# Mutating a helical minibinder against FliJ

The starting design is a 72-residue minibinder whose two helices lie along the helices of the flagellar protein FliJ from a Planctomycetaceae bacterium. All structures and binding effects described here are computed, not measured.

Target sequence: MKRDRFDLLHGLRKSRLDACRLQLASVDHCADVLETQARELVHAVDSALAQHRQAVSAGGVDVGSVVECRRRRHELQGGLGMLSRRRTLVNEVAGLARANLREALRQVEVLEKLVEKASG

Starting binder: MKEEFLKQARKSLAKIQKDYARWKKILKKAEKKKEGDDEDLEEFIKKIKEYLKLLKKAIKAAEKLIEEVEKE

Co-folded model of the target and the binder:
């Protein structure tokens, strides 16, 4: 069998490997962004709770302020739920991307061993 | 050596086709979870689409390679 055919197949497997690396990097970036957003949202919840405690402690309770704090808390909790579902999807995709990368690397290694045997 | 080459080329094609099918399912799942102008999820979807284009090119390349060798 001609060596140049195995070079073409090797190039194909290397191209897939490179694509797998790029896709994993993209997924990891998305996971980092979601983690940052979740951290920011938790901070916003903590800040809203602190503001509510201060408003109540001032002694002049404004019913509109209490109702607004409850509405804001409910909105922030909804946002956290949405981020949690997105993180679950992205983490599943990251697992698949890592598995694909490992398999792509293995296929390159198998072919390189076959080429070495043909040379010996 | 032709037989071993075709075996390896067909393995490559099958794996790339499996990747394509799996990532197309992921694309559909991500598109269902998109709400409004979610810029971060849009970028994720865009990268999946770019990956699928690369896989489609790889499938065509593998098919052409197999066809050329089978004619020998």
């Amino acid at each position: 069998m001609k060596r140049d055919r195995f070079d073409l197949l090797h190039g194909l497997r290397k191209s897939r490997l490179d694509a797998c690396r790029l896709q994993l990097a993209s997924v990891d970036h998305c996971a980092d962004v979601l983690e940052t957003q979740a951290r920011e949202l938790v901070h916003a919840v903590d800040s809203a709770l602190a503001q509510h405690r201060q408003a109540v402690s001032a002694g002049g309770v404004d019913v509109g302020s209490v109702v607004e704090c409850r509405r804001r808390r409910h909105e922030l909790q909804g946002g956290l739920g949405m981020l949690s579902r997105r993180r679950t999807l992205v983490n599943e995709v990251a697992g698949l991307a890592r598995a694909n990368l490992r398999e792509a690397l293995r296929q390159v290694e198998v072919l390189e061993k076959l080429v070495e045997k043909a040379s010996g | 050596m032709k037989e071993e080459f075709l075996k390896q080329a067909r393995k490559s094609l099958a794996k790339i086709q499996k990747d394509y099918a799996r990532w197309k399912k992921i694309l559909k799942k991500a598109e269902k979870k998109k709400e409004g102008d979610d810029e971060d999820l849009e970028e994720f979807i865009k990268k999946i689409k770019e990956y699928l284009k690369l896989l489609k090119k790889a499938i065509k390349a593998a098919e052409k390679l197999i066809e050329e060798v089978e004619k020998e």

Along the binder's first helix, F5 and A9 cover target L9, while Q8 and S12 hydrogen-bond to target R13 and D19 pairs with target R16. Farther on, binder W23 and I26 meet a hydrophobic patch around target V93. The connecting loop places D38 against target R86. The second helix runs back, setting F44 against target C30, Y51 against target A19, and L65 against target L8 and L9. This design is the first reference, the best so far, against which a variant is judged.

## Variant 1

A9→I + K15→Q + D19→H + A61→N gives a large predicted loss. In the reference, binder K15 and D19 form salt bridges with target E103 and R16, A9 rests on target L9, and A61 grazes target L12. Removing the charge pairs or crowding the alanine sites could be responsible, but the variant has no reliable pose to distinguish these possibilities.

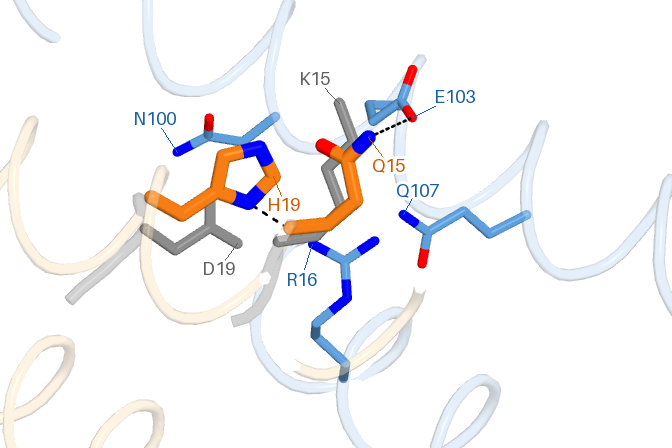
D19→H and K15→Q, with old side chains in gray, new ones in orange, and target R16, N100, E103 and Q107 in blue. Each close-up shows one of several predicted models, with close polar atoms joined by dashes; the discussion ignores those that don't recur across predictions.

## Variant 2

With K2→L + K11→N + A58→W + E72→Y, predicted affinity is lower. Binder K2 originally touches target M1 and E72 pairs with target R5, whereas K11 and A58 hardly reach the target. Losing the terminal salt bridge is a plausible cost, though the new placement is uncertain and no one mutation can be blamed.

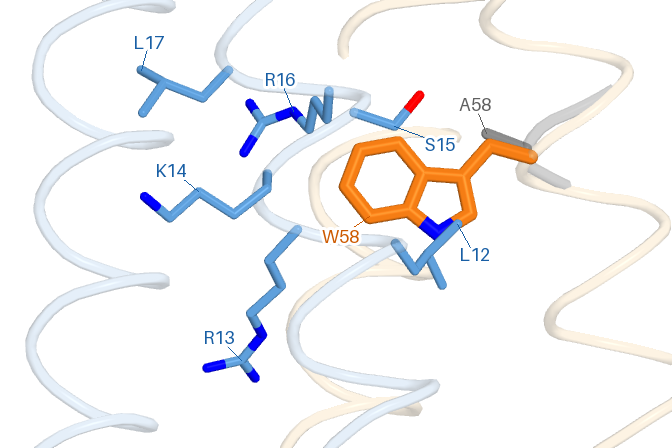
A58→W, with the variant laid onto the earlier pose beside target L12, R13, S15 and R16.

## Variant 3

S12→A alone ranks far lower. The serine hydroxyl on the binder's first helix hydrogen-bonds to target R13, which alanine's methyl group cannot do. The prediction no longer settles on a pose, suggesting that the starting design depends on this small polar contact to hold its position.

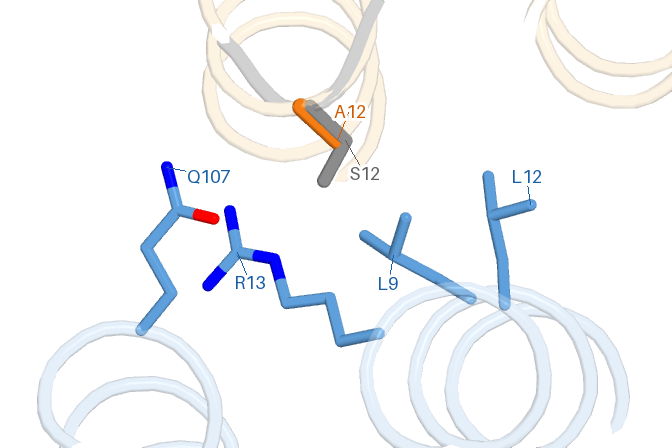
S12→A among target L9, L12, R13 and Q107.

## Variant 4

R22→K is predicted to impair binding. Binder R22 only brushes target L96 and N100, and lysine preserves its positive charge. With so little contact beforehand and no dependable pose afterward, the contacts do not explain the loss.

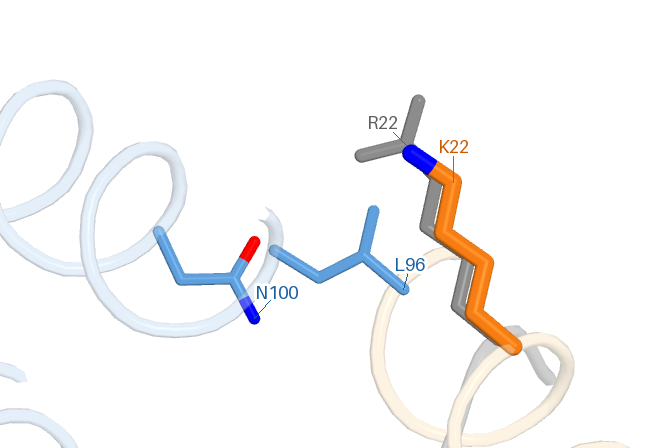
R22→K beside target L96 and N100.

## Variant 5

Q8→W comes out far behind in the prediction. Binder Q8 holds target R13 through side-chain and backbone hydrogen bonds and also lies against target L114. An indole is much bulkier and lacks the amide oxygen that can accept a bond from arginine. Either difference may matter, as the variant cannot be placed with confidence.

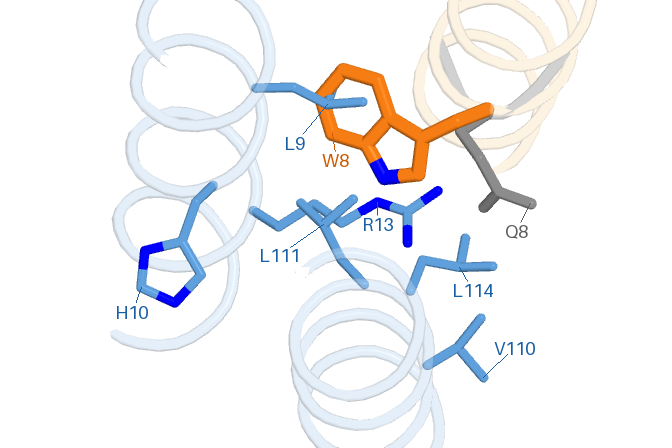
Q8→W, with the variant superimposed on the earlier pose near target L9, R13, V110 and L114.

## Variant 6

F5→L + K33→L + D38→A + I48→N gives a large predicted gain and becomes the reference. Binder K33 touched target L89; leucine keeps that contact, extends to target R85 and R86, and makes a backbone hydrogen bond to R86. Binder A38 gives up the salt bridge to that arginine, while nearby E35 gains a backbone hydrogen bond to it.

Binder L5 retains most of phenylalanine's contacts, and N48 remains at the margin near target Q23. Replacing a positive side chain with a hydrophobic one beside two arginines is an attractive explanation, but the four mutations arrive together.

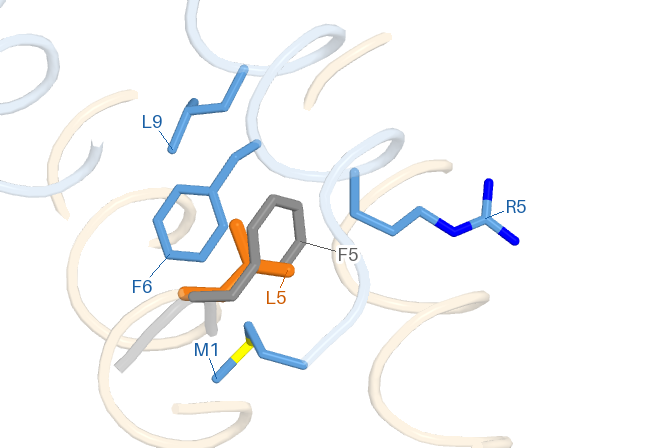
F5→L against target M1, R5, F6 and L9.

## Variant 7

K11→T + L33→D + K47→S + L65→E ranks lower than the new reference. Binder D33 and E65 form salt bridges with target R85 and R5, S47 hydrogen-bonds to target Q23 and S26, and T11 stays peripheral. The leucine packing around target L89 and around L8 and L9 disappears, however. The added polar contacts probably fail to repay that loss, since charged groups are costly to withdraw from water.

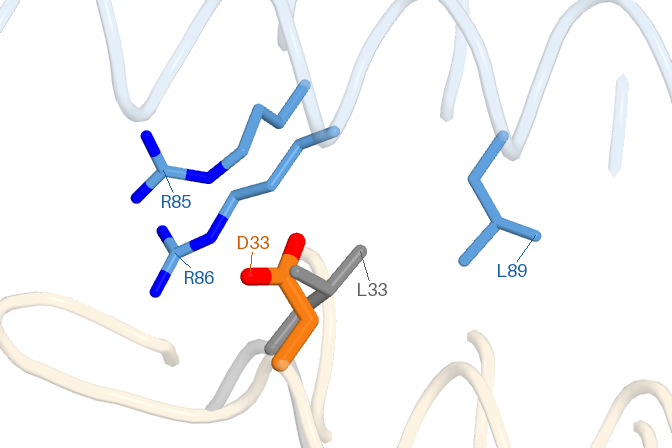
L33→D beside target R85, R86 and L89.

## Variant 8

E4→K + S12→A + W23→Q + F44→E leaves predicted affinity about the same, and the reference stays. The binder adopts a different pose. Its position 44 leaves the target V27, C30 and V93 patch to pair with target R13 and R16, while K4 moves to target V33, A12 to target S26, and Q23 to the fringe of target R16. This tie therefore says little about whether the original interface can spare S12.

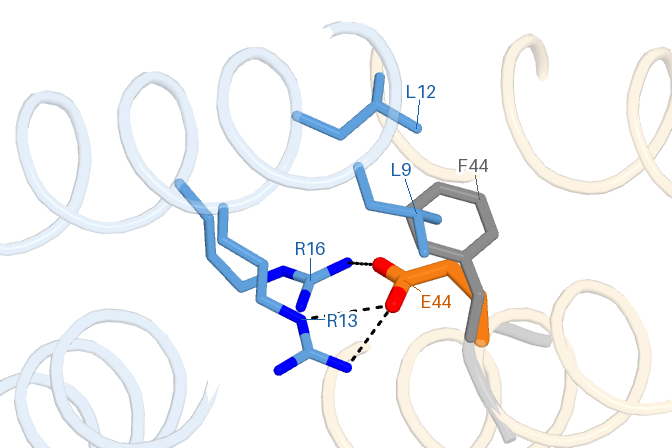
F44→E near target L9, L12, R13 and R16, with the old binder laid onto the new pose.

## Variant 9

Predicted affinity is far lower for Q8→Y + A9→S + A62→F + E72→D. Again the pose changes: binder Y8 lies on target H29 and V33, away from R13, and S9 scarcely reaches target C30. Binder F62 finds the target V27, C30 and V93 patch, and D72 pairs with target R86 instead of K2 and R5. These contacts apparently make a poor substitute for the original arrangement.

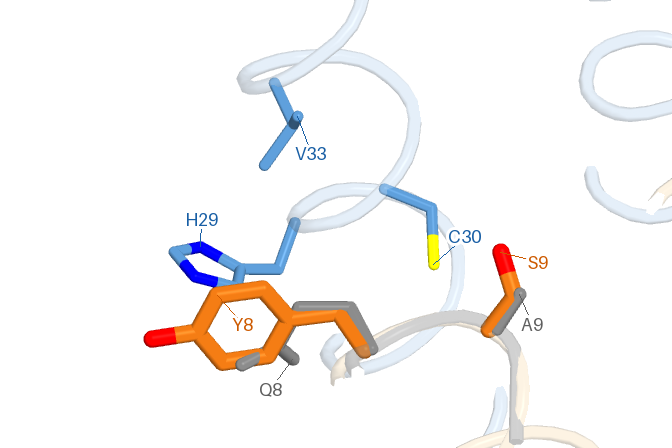
Q8→Y and A9→S near target H29, C30 and V33, with the old binder laid onto the new pose.

## Variant 10

K11→L makes no appreciable difference to the prediction and is not kept. Either side chain at this binder position only skims target R13 and Q107. Added hydrophobicity presumably offers little where there is so little surface to bury.

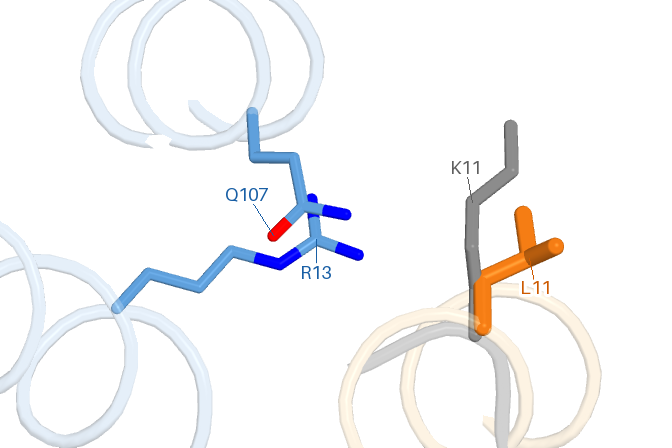
K11→L near target R13 and Q107.

## Variant 11

I26→L ranks level with the reference, so isoleucine stays. The leucine keeps the contact with target V93 and adds L96, while binder N48 picks up a hydrogen bond to target Q23. The patch seems to accept either aliphatic shape, and the extra contacts bring no predicted advantage.

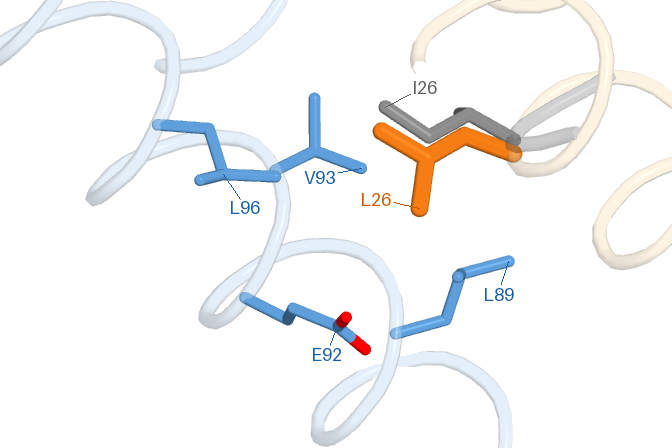
I26→L facing target L89, E92, V93 and L96.

## Variant 12

L5→W + R22→F + K47→Y + N48→T comes out about even in the prediction and is not carried forward. Binder W5 adds a hydrogen bond to the backbone of target R5, F22 covers target V93 and L96, Y47 stays on target S26, and T48 bonds to target Q23. Meanwhile, binder L65 loses target R5 and L9, so gains and losses may cancel.

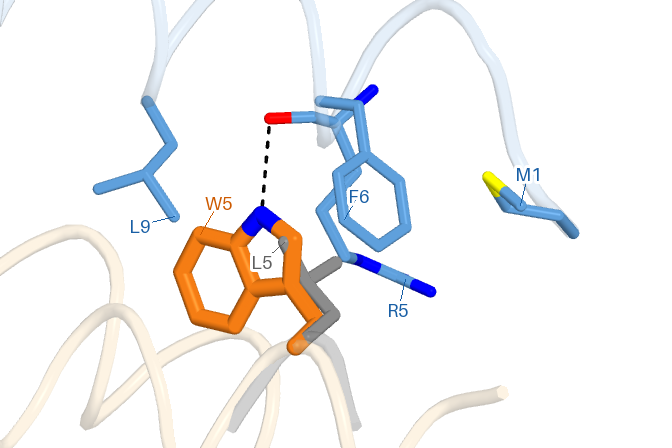
L5→W against target M1, R5, F6 and L9.

## Variant 13

L5→F, restoring the starting residue, leaves predicted binding essentially unchanged, and L5 remains. Both side chains sit against target R5, F6 and L9. This isolates one mutation from variant 6 and suggests that its gain comes from among the changes at binder positions 33, 38 and 48.

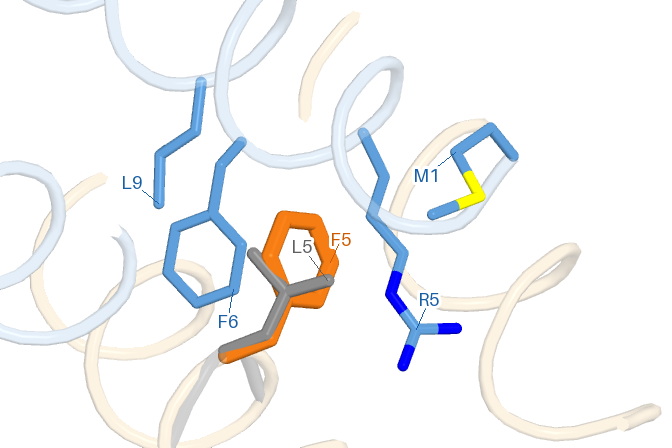
L5→F beside target M1, R5, F6 and L9.

## Variant 14

L41→W is predicted to improve binding and is carried into the reference. Near the start of the binder's second helix, leucine reached only target R86. Tryptophan spans target C30, R86, L89 and V90, bridging two target helices, and filling that space probably explains the gain. Neighbors adjust too: binder D40 and N48 hydrogen-bond to target Q37 and Q23, while F44 loses target V27.

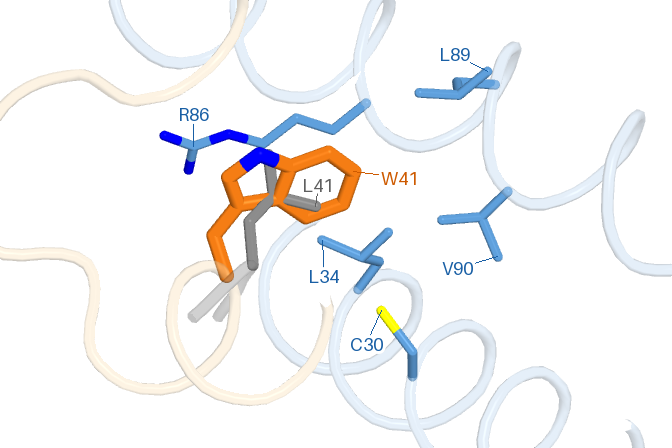
L41→W among target C30, L34, R86, L89 and V90.

## Variant 15

R22→Y ranks alongside the W41 reference and is set aside. Binder R22 now leans on target L96, and tyrosine extends that contact to V93. Binder W23 and I26 already cover this valine, which may leave little for another ring to contribute.

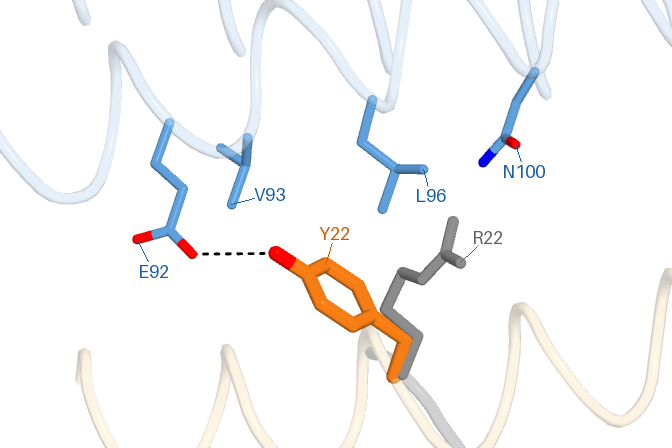
R22→Y near target E92, V93, L96 and N100.

## Variant 16

D19→S produces a predicted loss. The binder's aspartate both forms a salt bridge with target R16 and hydrogen-bonds to target N100. Serine manages only a hydrogen bond to R16, and binder I16 also loses contact with that arginine. The shorter, neutral side chain appears unable to link the two target helices as the carboxylate does.

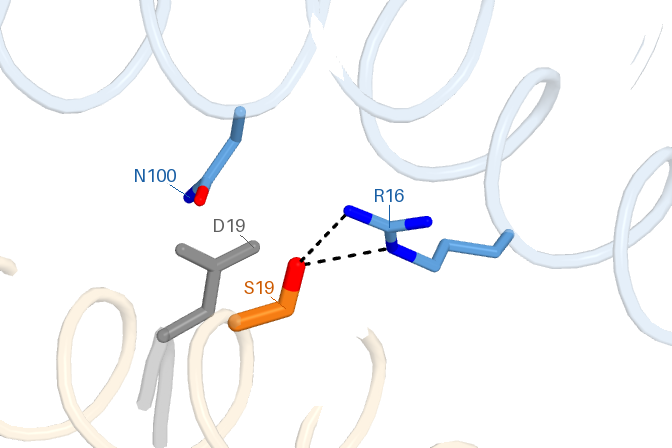
D19→S with target R16 and N100.

## Variant 17

For L5→F + K29→E + D40→E + L54→A, predicted affinity holds steady and the reference stands. Binder E29 loses the salt bridge to target E92 and E40 loses the hydrogen bond to target Q37, but both retain their packing. Binder positions 5 and 54 change little. Even the salt bridge from binder D19 to target R16 drops out, so that bridge alone may not account for variant 16.

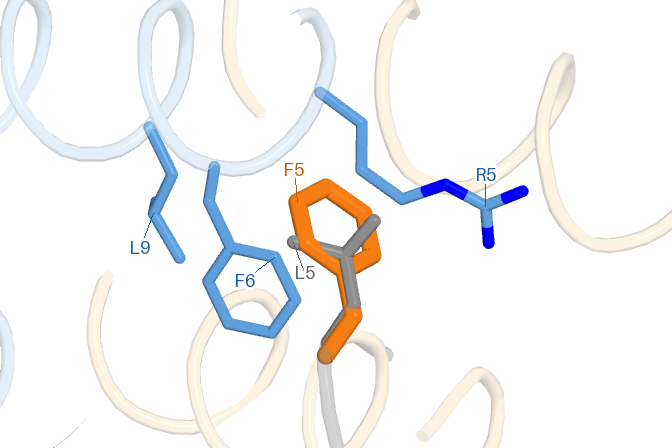
L5→F against target R5, F6 and L9.

## Variant 18

E4→T + S12→Q + K15→Y + A58→W yields neither a predicted gain nor a loss and is not adopted. Binder Q12 preserves the hydrogen bond to target R13, T4 stays on target L114, and Y15 bonds to target E103. Binder W58 spreads over target L12, S15, R16 and A19, but I16 and Y51 lose their contacts with target R16 and A19. The added bulk may simply redistribute the packing.

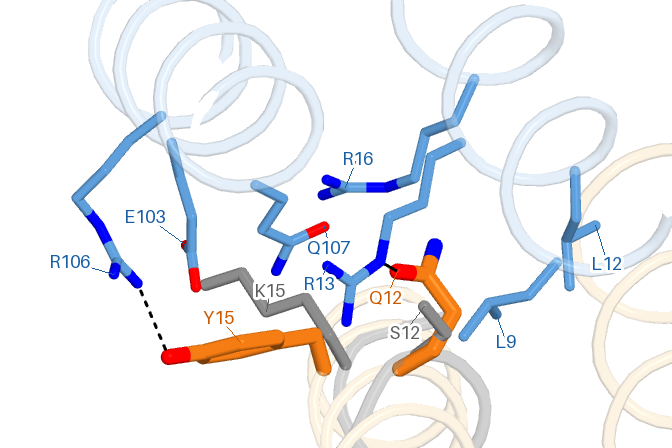
S12→Q and K15→Y among target L9, L12, R13, E103 and Q107.

## Variant 19

K34→V is neutral in the prediction, leaving the reference in place. This binder loop position makes only glancing contact with target R86 as either lysine or valine, consistent with a side chain that contributes little to the interface.

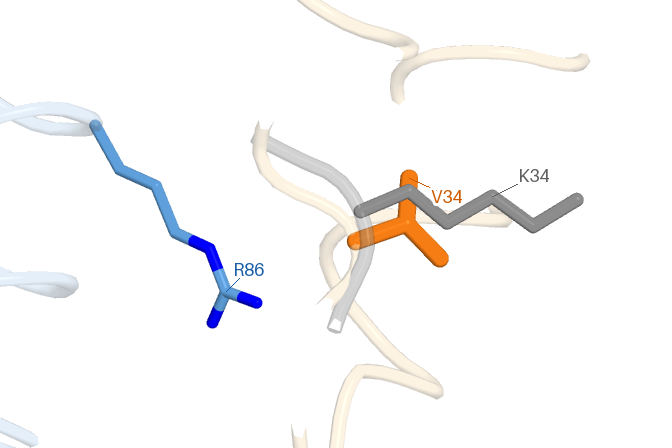
K34→V beside target R86.

## The final design

The best design overall is variant 14, with predicted affinity far higher than at the start. It carries F5→L + K33→L + D38→A + L41→W + I48→N.

Final binder: MKEELLKQARKSLAKIQKDYARWKKILKKAEKLKEGDAEDWEEFIKKNKEYLKLLKKAIKAAEKLIEEVEKE

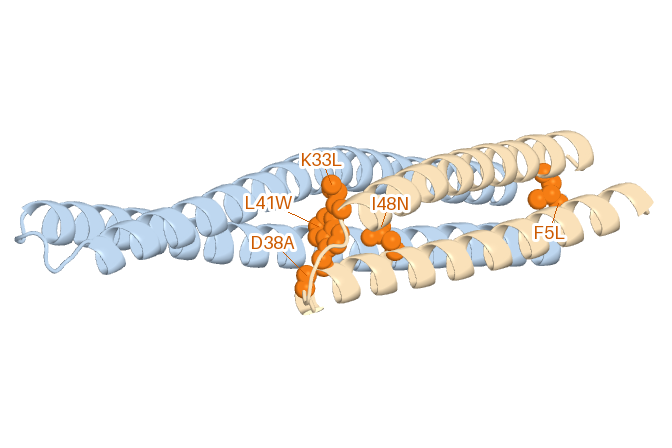
The whole final complex, with the target pale blue, the binder pale orange, and side chains that differ from the start as orange spheres.

## What this target wants from a binder

The predictions favor hydrophobic packing on both sides of the binder's connecting loop. Tryptophan at position 41, reaching target C30, R86, L89 and V90, is the one gain traced to a single mutation. Leucine at 33 appears to suit the neighboring surface, though its evidence comes from combined mutations. Binder W23, I26, F44, Y51 and L65 continue the packing along the helices. Position 5 accepts leucine or phenylalanine, and position 26 isoleucine or leucine.

Around target R13 and R16, the predictions favor specific polar partners. Binder Q8 and a hydrogen-bonding residue at 12, serine or possibly glutamine, engage target R13, while aspartate at 19 connects target R16 and N100.

The changes to avoid are large aromatics at binder position 8, alanine at 12 in this pose, and serine at 19. Acidic replacements for L33 and L65 are suspect, and lysine at 22 ranks lower for unclear reasons. Extra contacts alone are a poor guide: aromatics at 22 and hydrophobic residues at peripheral positions 11 and 34 leave predicted affinity about where it was.